Side-chain requirements of a minibinder against Virulence protein E

The target was Virulence protein E from Bacteroidales, in a sequence that may represent a single domain of the protein.

Target sequence: MTTETNKGPAFSLFNAPITNKYPLAEVYLKDIFDYITSDQATDATETLRAIADRTMARAYKSTHFSYVTFSGIFRSRADRELIRHSGLICIDFDHLPCPETTRTILLEDIYFETQLLFTSPSGDGLKWIIPIDITTASHADYFRAISNYVRQTYGIEADKSGKDISRACFLPHDSNAYLNPKYL

Starting design, a 64-residue minibinder: MEIERLLQDDESYKVLYIKKGNRILILFVDDDGEVSSKTRPYDEDDSVEDILEEFIEEFLEKRR

The site comprised a helical face of the target, from Asp141 to Thr153, and two largely loop segments, Ile110 to Glu113 and Pro131 to Ala137. It mixed the aromatic rings of Tyr111, Phe112, Tyr142 and Tyr149 with small and polar side chains, and the starting design met it with four β-strands. All target residues discussed here are numbered 110 or higher, and lower numbers belong to the binder.

The structures and changes in binding described below were predicted by computation, and none was measured. Each mutant was made from, and compared with, the best design up to that point, termed the reference.

1. Val29→Leu, set against the starting design, was predicted to bind better and became the reference. On the binder's third strand, valine had rested against target Ala145, whereas leucine also reached Asp141 and Arg144. Because the edit was made alone, the gain can be assigned to it, and the likely reason is that the longer side chain covered more of the helical face.

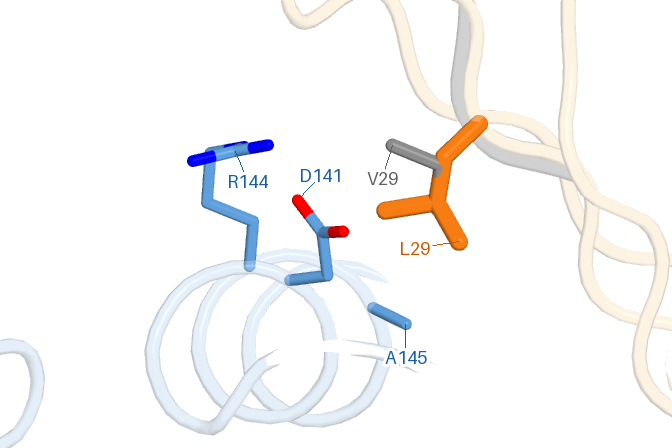
Val29→Leu beside target Asp141, Arg144 and Ala145, with the old side chain in gray, the new one in orange and target residues in blue. These views use one predicted model apiece and draw its polar contacts as dashes; the text follows the consensus of the predictions, so the two can differ.

2. The Lys20→Ala/Val35→Thr/Ser37→Phe mutant was computed to bind far more tightly than the reference, and all three edits were carried forward. On the fourth strand, Phe37 gave up the serine's hydrogen bonding to target Gln152 and lay against Tyr149 and Gln152. Thr35 stayed beside Arg144, reached Ala145 and hydrogen-bonded to Asn148, while Ala20, on the second strand, retained the lysine's contacts with Ile110 and Tyr111. Binder Arg23 also replaced Thr39 as the hydrogen-bond partner of Tyr111. Burial of the phenyl ring is a plausible source of the gain, but the edits were not separated.

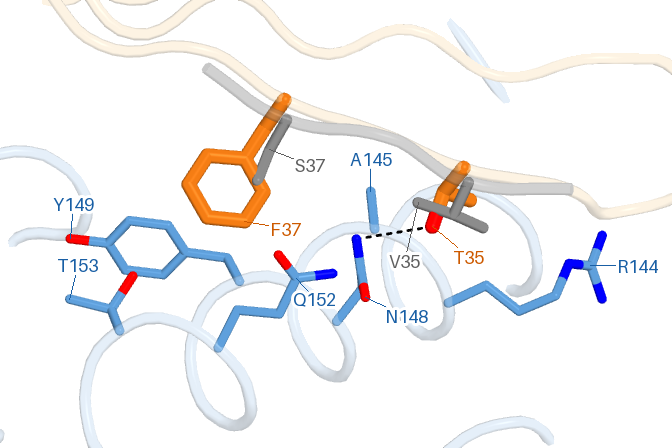
Val35→Thr and Ser37→Phe with target Arg144, Ala145, Asn148, Tyr149, Gln152 and Thr153.

3. With Met1→Ile/Phe37→Lys in the binder, the complex was expected to be far less stable, and the reference was retained. The N-terminal methionine had only grazed the target's Ile110 to Glu113 loop, and isoleucine settled against Glu113. Lys37 still met Tyr149 and Gln152 and extended to Thr153. A flexible, charged chain was probably a poor substitute for a ring beside Tyr149, although the edit at position 1 may have shared in the loss.

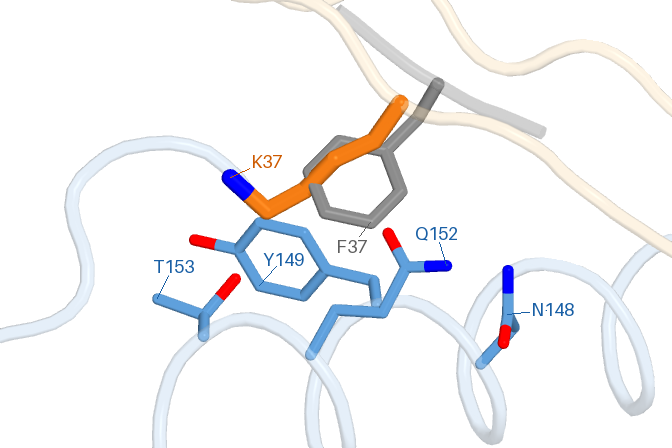
Phe37→Lys with target Asn148, Tyr149, Gln152 and Thr153.

4. The main effect of Ile3→Thr/Ile18→Phe was to weaken the predicted interaction, so neither edit was kept. Position 3, on the first strand, made only marginal contact with target Tyr111 in either form. On the second strand, Ile18 had spanned Tyr111 and Phe112, but phenylalanine met Phe112 alone. This suggests that the branched aliphatic chain fitted the aromatic pair better than a rigid ring, though a cost from Thr3 cannot be excluded.

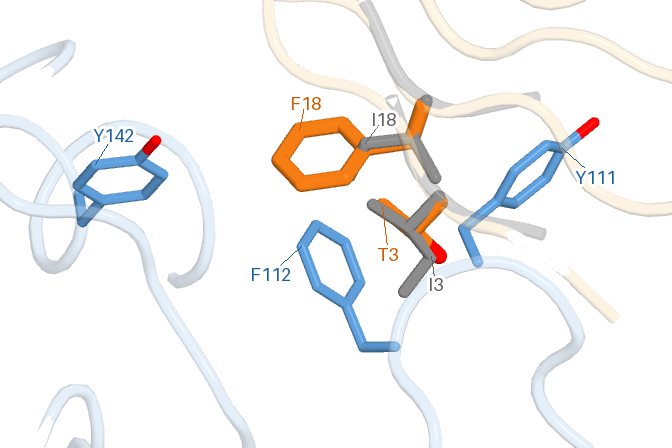
Ile18→Phe and Ile3→Thr with target Tyr111, Phe112 and Tyr142.

5. Ile18→Phe/Leu25→Pro/Phe37→Tyr, compared with the reference, was predicted to be far worse and was discarded. The mutant could not be placed reliably on the target, so its contacts were unknown. In the reference, Leu25 on the third strand lay among target Tyr111, Phe112 and Tyr149, with Ile18 and Phe37 sharing parts of that surface. Proline lacks the backbone amide hydrogen used in strand pairing and may have disrupted the sheet, but all three edits could have contributed.

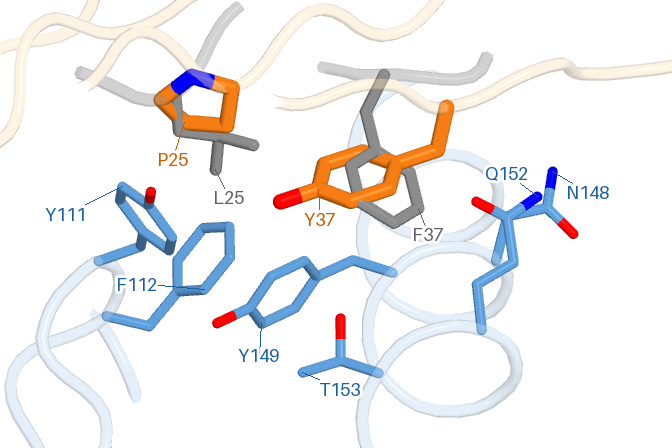
Phe37→Tyr and Leu25→Pro with target residues including Tyr111, Phe112, Tyr149 and Gln152.

6. The Leu16→Phe mutant was modelled as binding less tightly than the reference and was not retained. Leucine, on the second strand, had bridged target Thr136 and Tyr142. Phenylalanine kept Tyr142 but exchanged Thr136 for Ala137. Since both side chains are hydrophobic, this isolated edit implies that size and shape mattered here, with the ring less well accommodated between loop and helix.

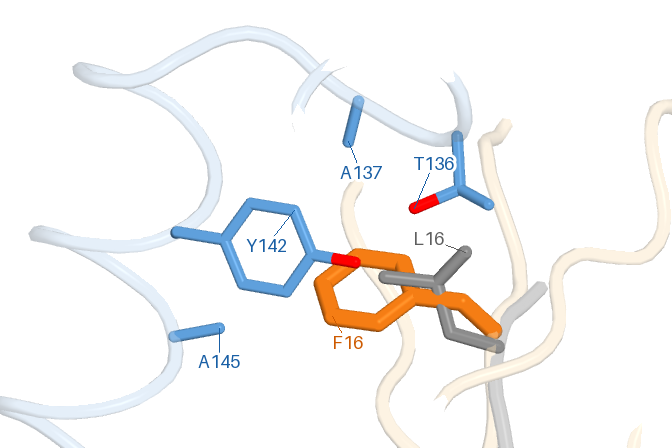
Leu16→Phe with target Thr136, Ala137, Tyr142 and Ala145.

7. Once the binder acquired Lys14→Trp/Ile24→Val/Phe37→Tyr, the predicted complex was less stable, and the reference stood. Lys14, on the second strand, had leaned on target Ala137, whereas tryptophan found no lasting partner, and binder Leu29 lost touch with Ala145. Position 24 remained at the fringe of Tyr111. Tyr37 preserved the contacts with Tyr149 and Gln152 and added a hydrogen bond to Thr153, which either brought little benefit or was outweighed by losses elsewhere.

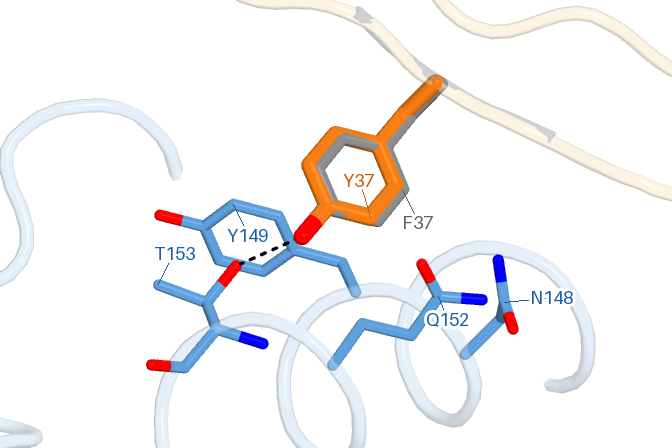
Phe37→Tyr with target Asn148, Tyr149, Gln152 and Thr153.

8. The finding for Ser36→His was that it left the predicted interaction about the same, and it was not adopted. Both serine and histidine merely brushed target Asn148. Side chains alternate between the faces of a β-strand, so position 36, between the interface residues Thr35 and Phe37, probably pointed largely away from the target and had room for a ring.

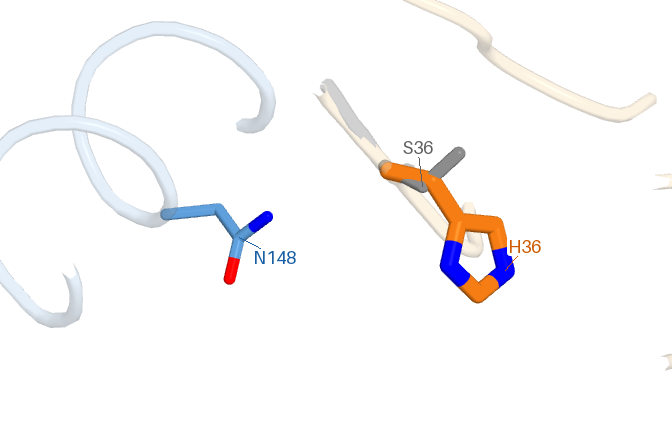
Ser36→His with target Asn148.

9. Ser36→Asp/Leu52→Ala, relative to the reference, was computed to be better, and both edits entered the new reference. Asp36 skimmed target Gln152 as well as Asn148, while position 52, in the binder's helix, had no persistent contact before or after. Elsewhere, binder Ile3 came to rest on Tyr142. The contacts at the edited positions did not explain the gain, which may have reflected a small adjustment in how the binder sat.

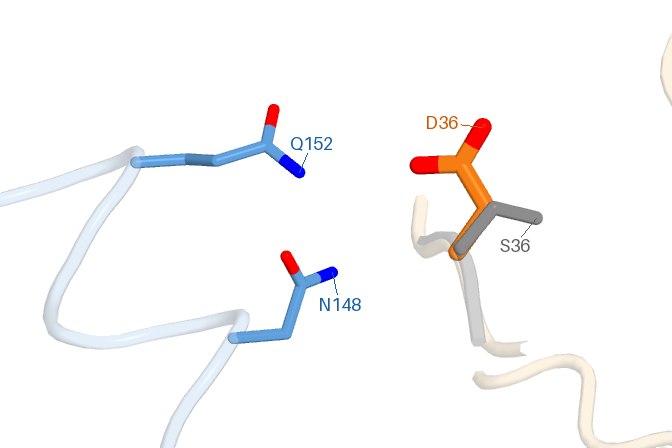
Ser36→Asp with target Asn148 and Gln152.

10. The Leu27→Tyr/Gly33→Ile mutant was predicted to bind far less tightly than the reference and was set aside. No dependable bound arrangement emerged. Beforehand, Leu27 on the third strand had sat against target Ala145, and Gly33 on the fourth had scarcely reached Arg144. Tyrosine may have been too large for a close approach to the helix, or isoleucine may have strained a backbone suited to glycine.

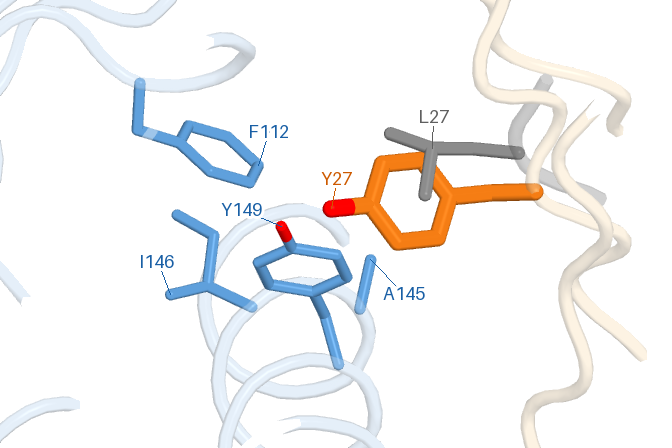
Leu27→Tyr with target Phe112, Ala145, Ile146 and Tyr149.

11. Given Arg5→Lys/Leu25→Phe, the complex was expected to be far less stable, and the reference was unchanged. On the first strand, lysine failed to maintain the arginine's contact with target Thr136. Phe25 met Tyr111, Phe112 and Tyr149, as leucine had, yet binder Lys14, Leu29 and Thr35 lost their packing against Ala137, Ala145 and Asn148, respectively. The bulkier ring may have propped the sheet away from the target, although its effect could not be distinguished from that of losing Arg5.

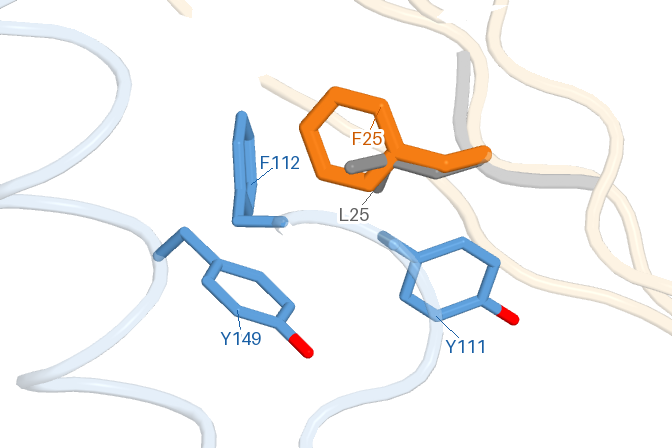
Leu25→Phe with target Tyr111, Phe112 and Tyr149.

12. The chief consequence of Arg23→Leu/Asp36→Ser was a much weaker predicted interaction, and the pair was dropped. On the third strand, leucine kept the arginine's packing against target Ile110 and Tyr111 but could not supply its hydrogen bond to Tyr111. Ser36 reversed an earlier edit and lost the faint contact with Gln152. Arginine's polar tip may have suited this loop better than a purely hydrophobic chain, but the reversion could also have been costly.

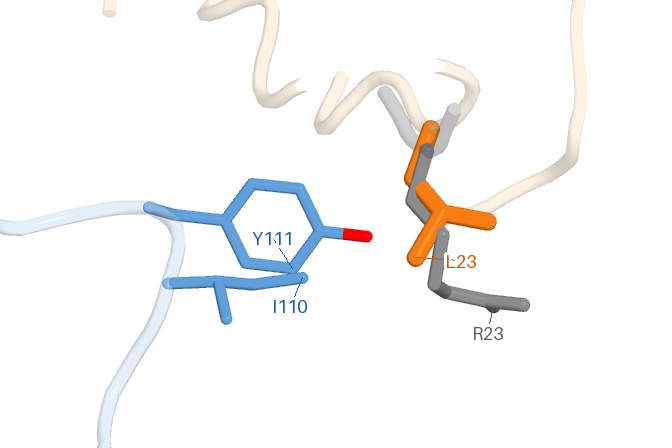
Arg23→Leu with target Ile110 and Tyr111.

13. Glu4→Ile, judged against the reference, was predicted to be roughly equivalent and was not carried forward. Glutamate, on the first strand, had made no consistent contact, whereas isoleucine lay against target Tyr142, and binder Lys14 gained a hydrogen bond to the Thr136 backbone. However, Ile3 withdrew from Ile132 and Tyr142, and Met1 from Phe112. The new hydrophobic contact thus appeared to displace existing ones, with little net effect.

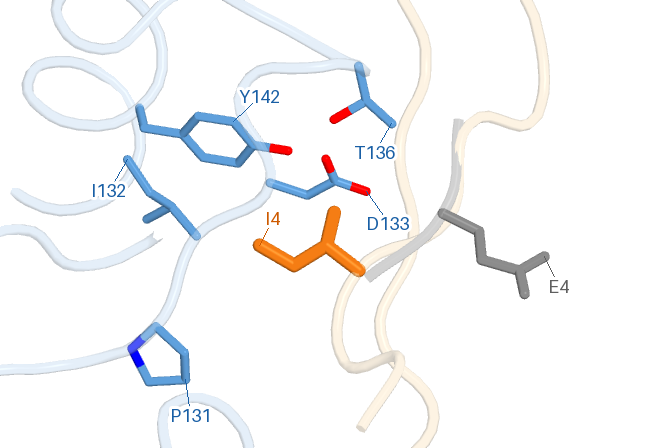
Glu4→Ile with target Pro131, Ile132, Asp133, Thr136 and Tyr142.

14. The Thr39→Asp mutant was modelled as binding about as tightly as the reference, which stayed in place. On the fourth strand, aspartate retained the threonine's packing against target Tyr111 and added a hydrogen bond to it, and a backbone hydrogen bond formed between binder Ile24 and the same tyrosine. Meanwhile Arg23 lost its bond to Tyr111, and Met1 left Tyr111 and Phe112. These changes seem to have cancelled, suggesting that the Arg23 bond itself was replaceable.

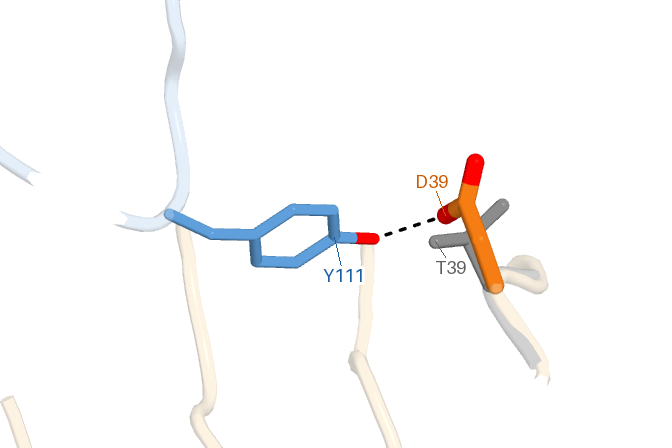
Thr39→Asp with target Tyr111.

15. When the binder carried Ile24→Trp/Thr35→Gln, the computed complex was far less stable, and both edits were rejected. Position 24, on the third strand, hardly engaged target Tyr111 with either side chain. Gln35 kept Asn148 but traded the threonine's contact with Ala145 for Arg144. So modest a shift did not readily explain so large a loss. Glutamine may have been too long to sit close to the helix, or tryptophan may have disturbed the binder's own fold.

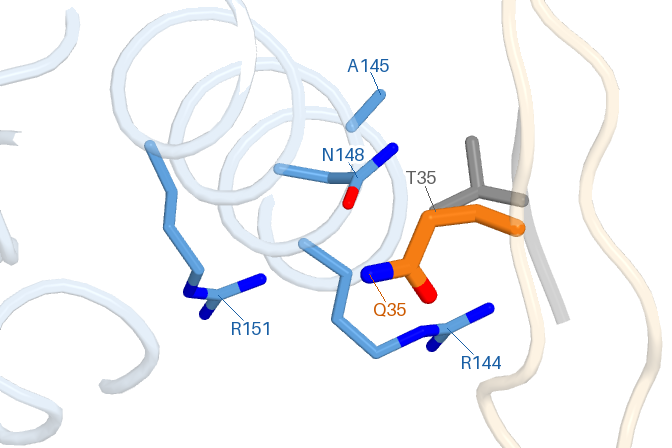
Thr35→Gln with target Arg144, Ala145, Asn148 and Arg151.

16. The net result of Ile3→Val/Arg5→Ile/Asp36→Leu was to weaken the predicted interaction, and the reference was kept. Ile3 had contacted target Ile132, Asp133 and Tyr142, and Arg5 had reached Thr136, but neither shorter replacement held on to the target. Leu36 only grazed Asn148, while binder Met1 and Lys14 parted from Tyr111 and Ala137, respectively. Loosening of the first strand is a reasonable interpretation, though removal of Asp36 may also have mattered.

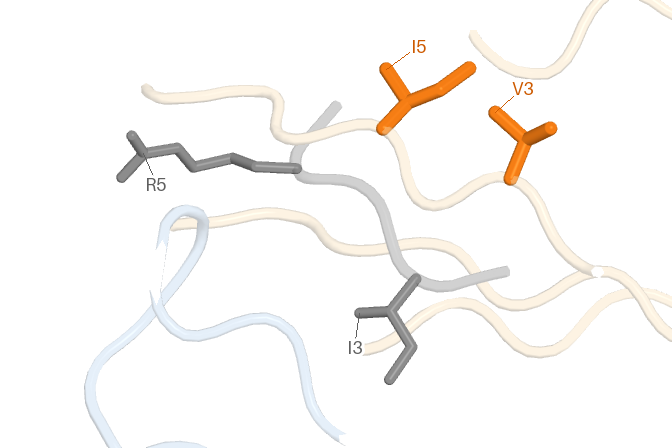
Ile3→Val and Arg5→Ile, with the old binder superimposed on the new pose and no target residue near enough to be drawn.

17. Glu4→Ile/Thr35→Val/Thr39→Asp, set beside the reference, was predicted to be about equal and did not replace it. Ile4 met target Ile132 and Tyr142 as Ile3 released Ile132, Asp39 again hydrogen-bonded to Tyr111, and Met1 left Tyr111 and Phe112. Val35 preserved the threonine's contacts with Ala145 and Asn148 and added Arg144. Because the other two edits had each been neutral alone, a compact branched shape probably mattered more at position 35 than the hydroxyl group.

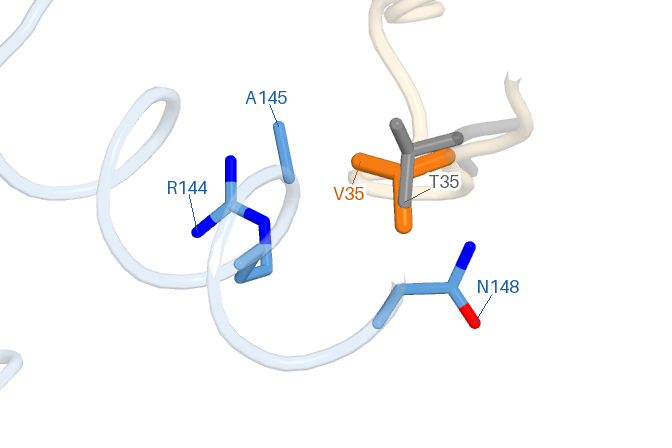
Thr35→Val with target Arg144, Ala145 and Asn148.

The best design overall was mutant 9, which differed from the start by Lys20→Ala/Val29→Leu/Val35→Thr/Ser36→Asp/Ser37→Phe/Leu52→Ala. It was predicted to bind far better than the starting design, and its interface was modelled with confidence.

Final sequence: MEIERLLQDDESYKVLYIKAGNRILILFLDDDGETDFKTRPYDEDDSVEDIAEEFIEEFLEKRR

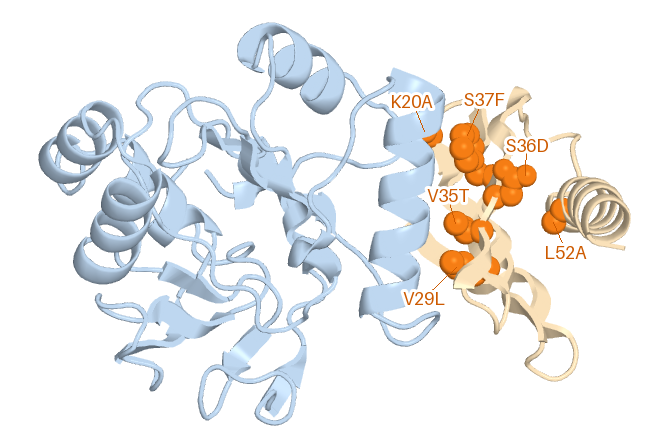
The whole final complex, with the target in pale blue, the binder in pale orange and side chains that differ from the start as orange spheres.

Taken together, the predictions favored a sheet that presented medium-sized aliphatic side chains to the target's aromatic residues, with Ile18 and Leu25 against Tyr111 and Phe112, and Leu16 against Tyr142. Along the target helix they favored Leu27 and Leu29 over Ala145, threonine or valine at position 35, and phenylalanine at position 37 beside Tyr149 and Gln152. Only the preferences for leucine at positions 16 and 29 rested on isolated edits, and the rest were inferred from combinations. At the margins, the preferred design kept Ile3 near target Ile132, the long Arg5 and Lys14 at Thr136 and Ala137, and Ala20 and Arg23 at Ile110 and Tyr111. Asp36 and Ala52 were favored as a pair, for unclear reasons.

The predictions disfavored mutants with aromatic rings at positions 14, 16, 18, 24, 25 or 27, proline within the third strand, isoleucine at 33, glutamine at 35, lysine or tyrosine at 37, or shorter side chains in place of Ile3, Arg5 or Arg23. New contacts from positions 4 and 39 brought no predicted advantage, apparently because they came at the expense of existing ones.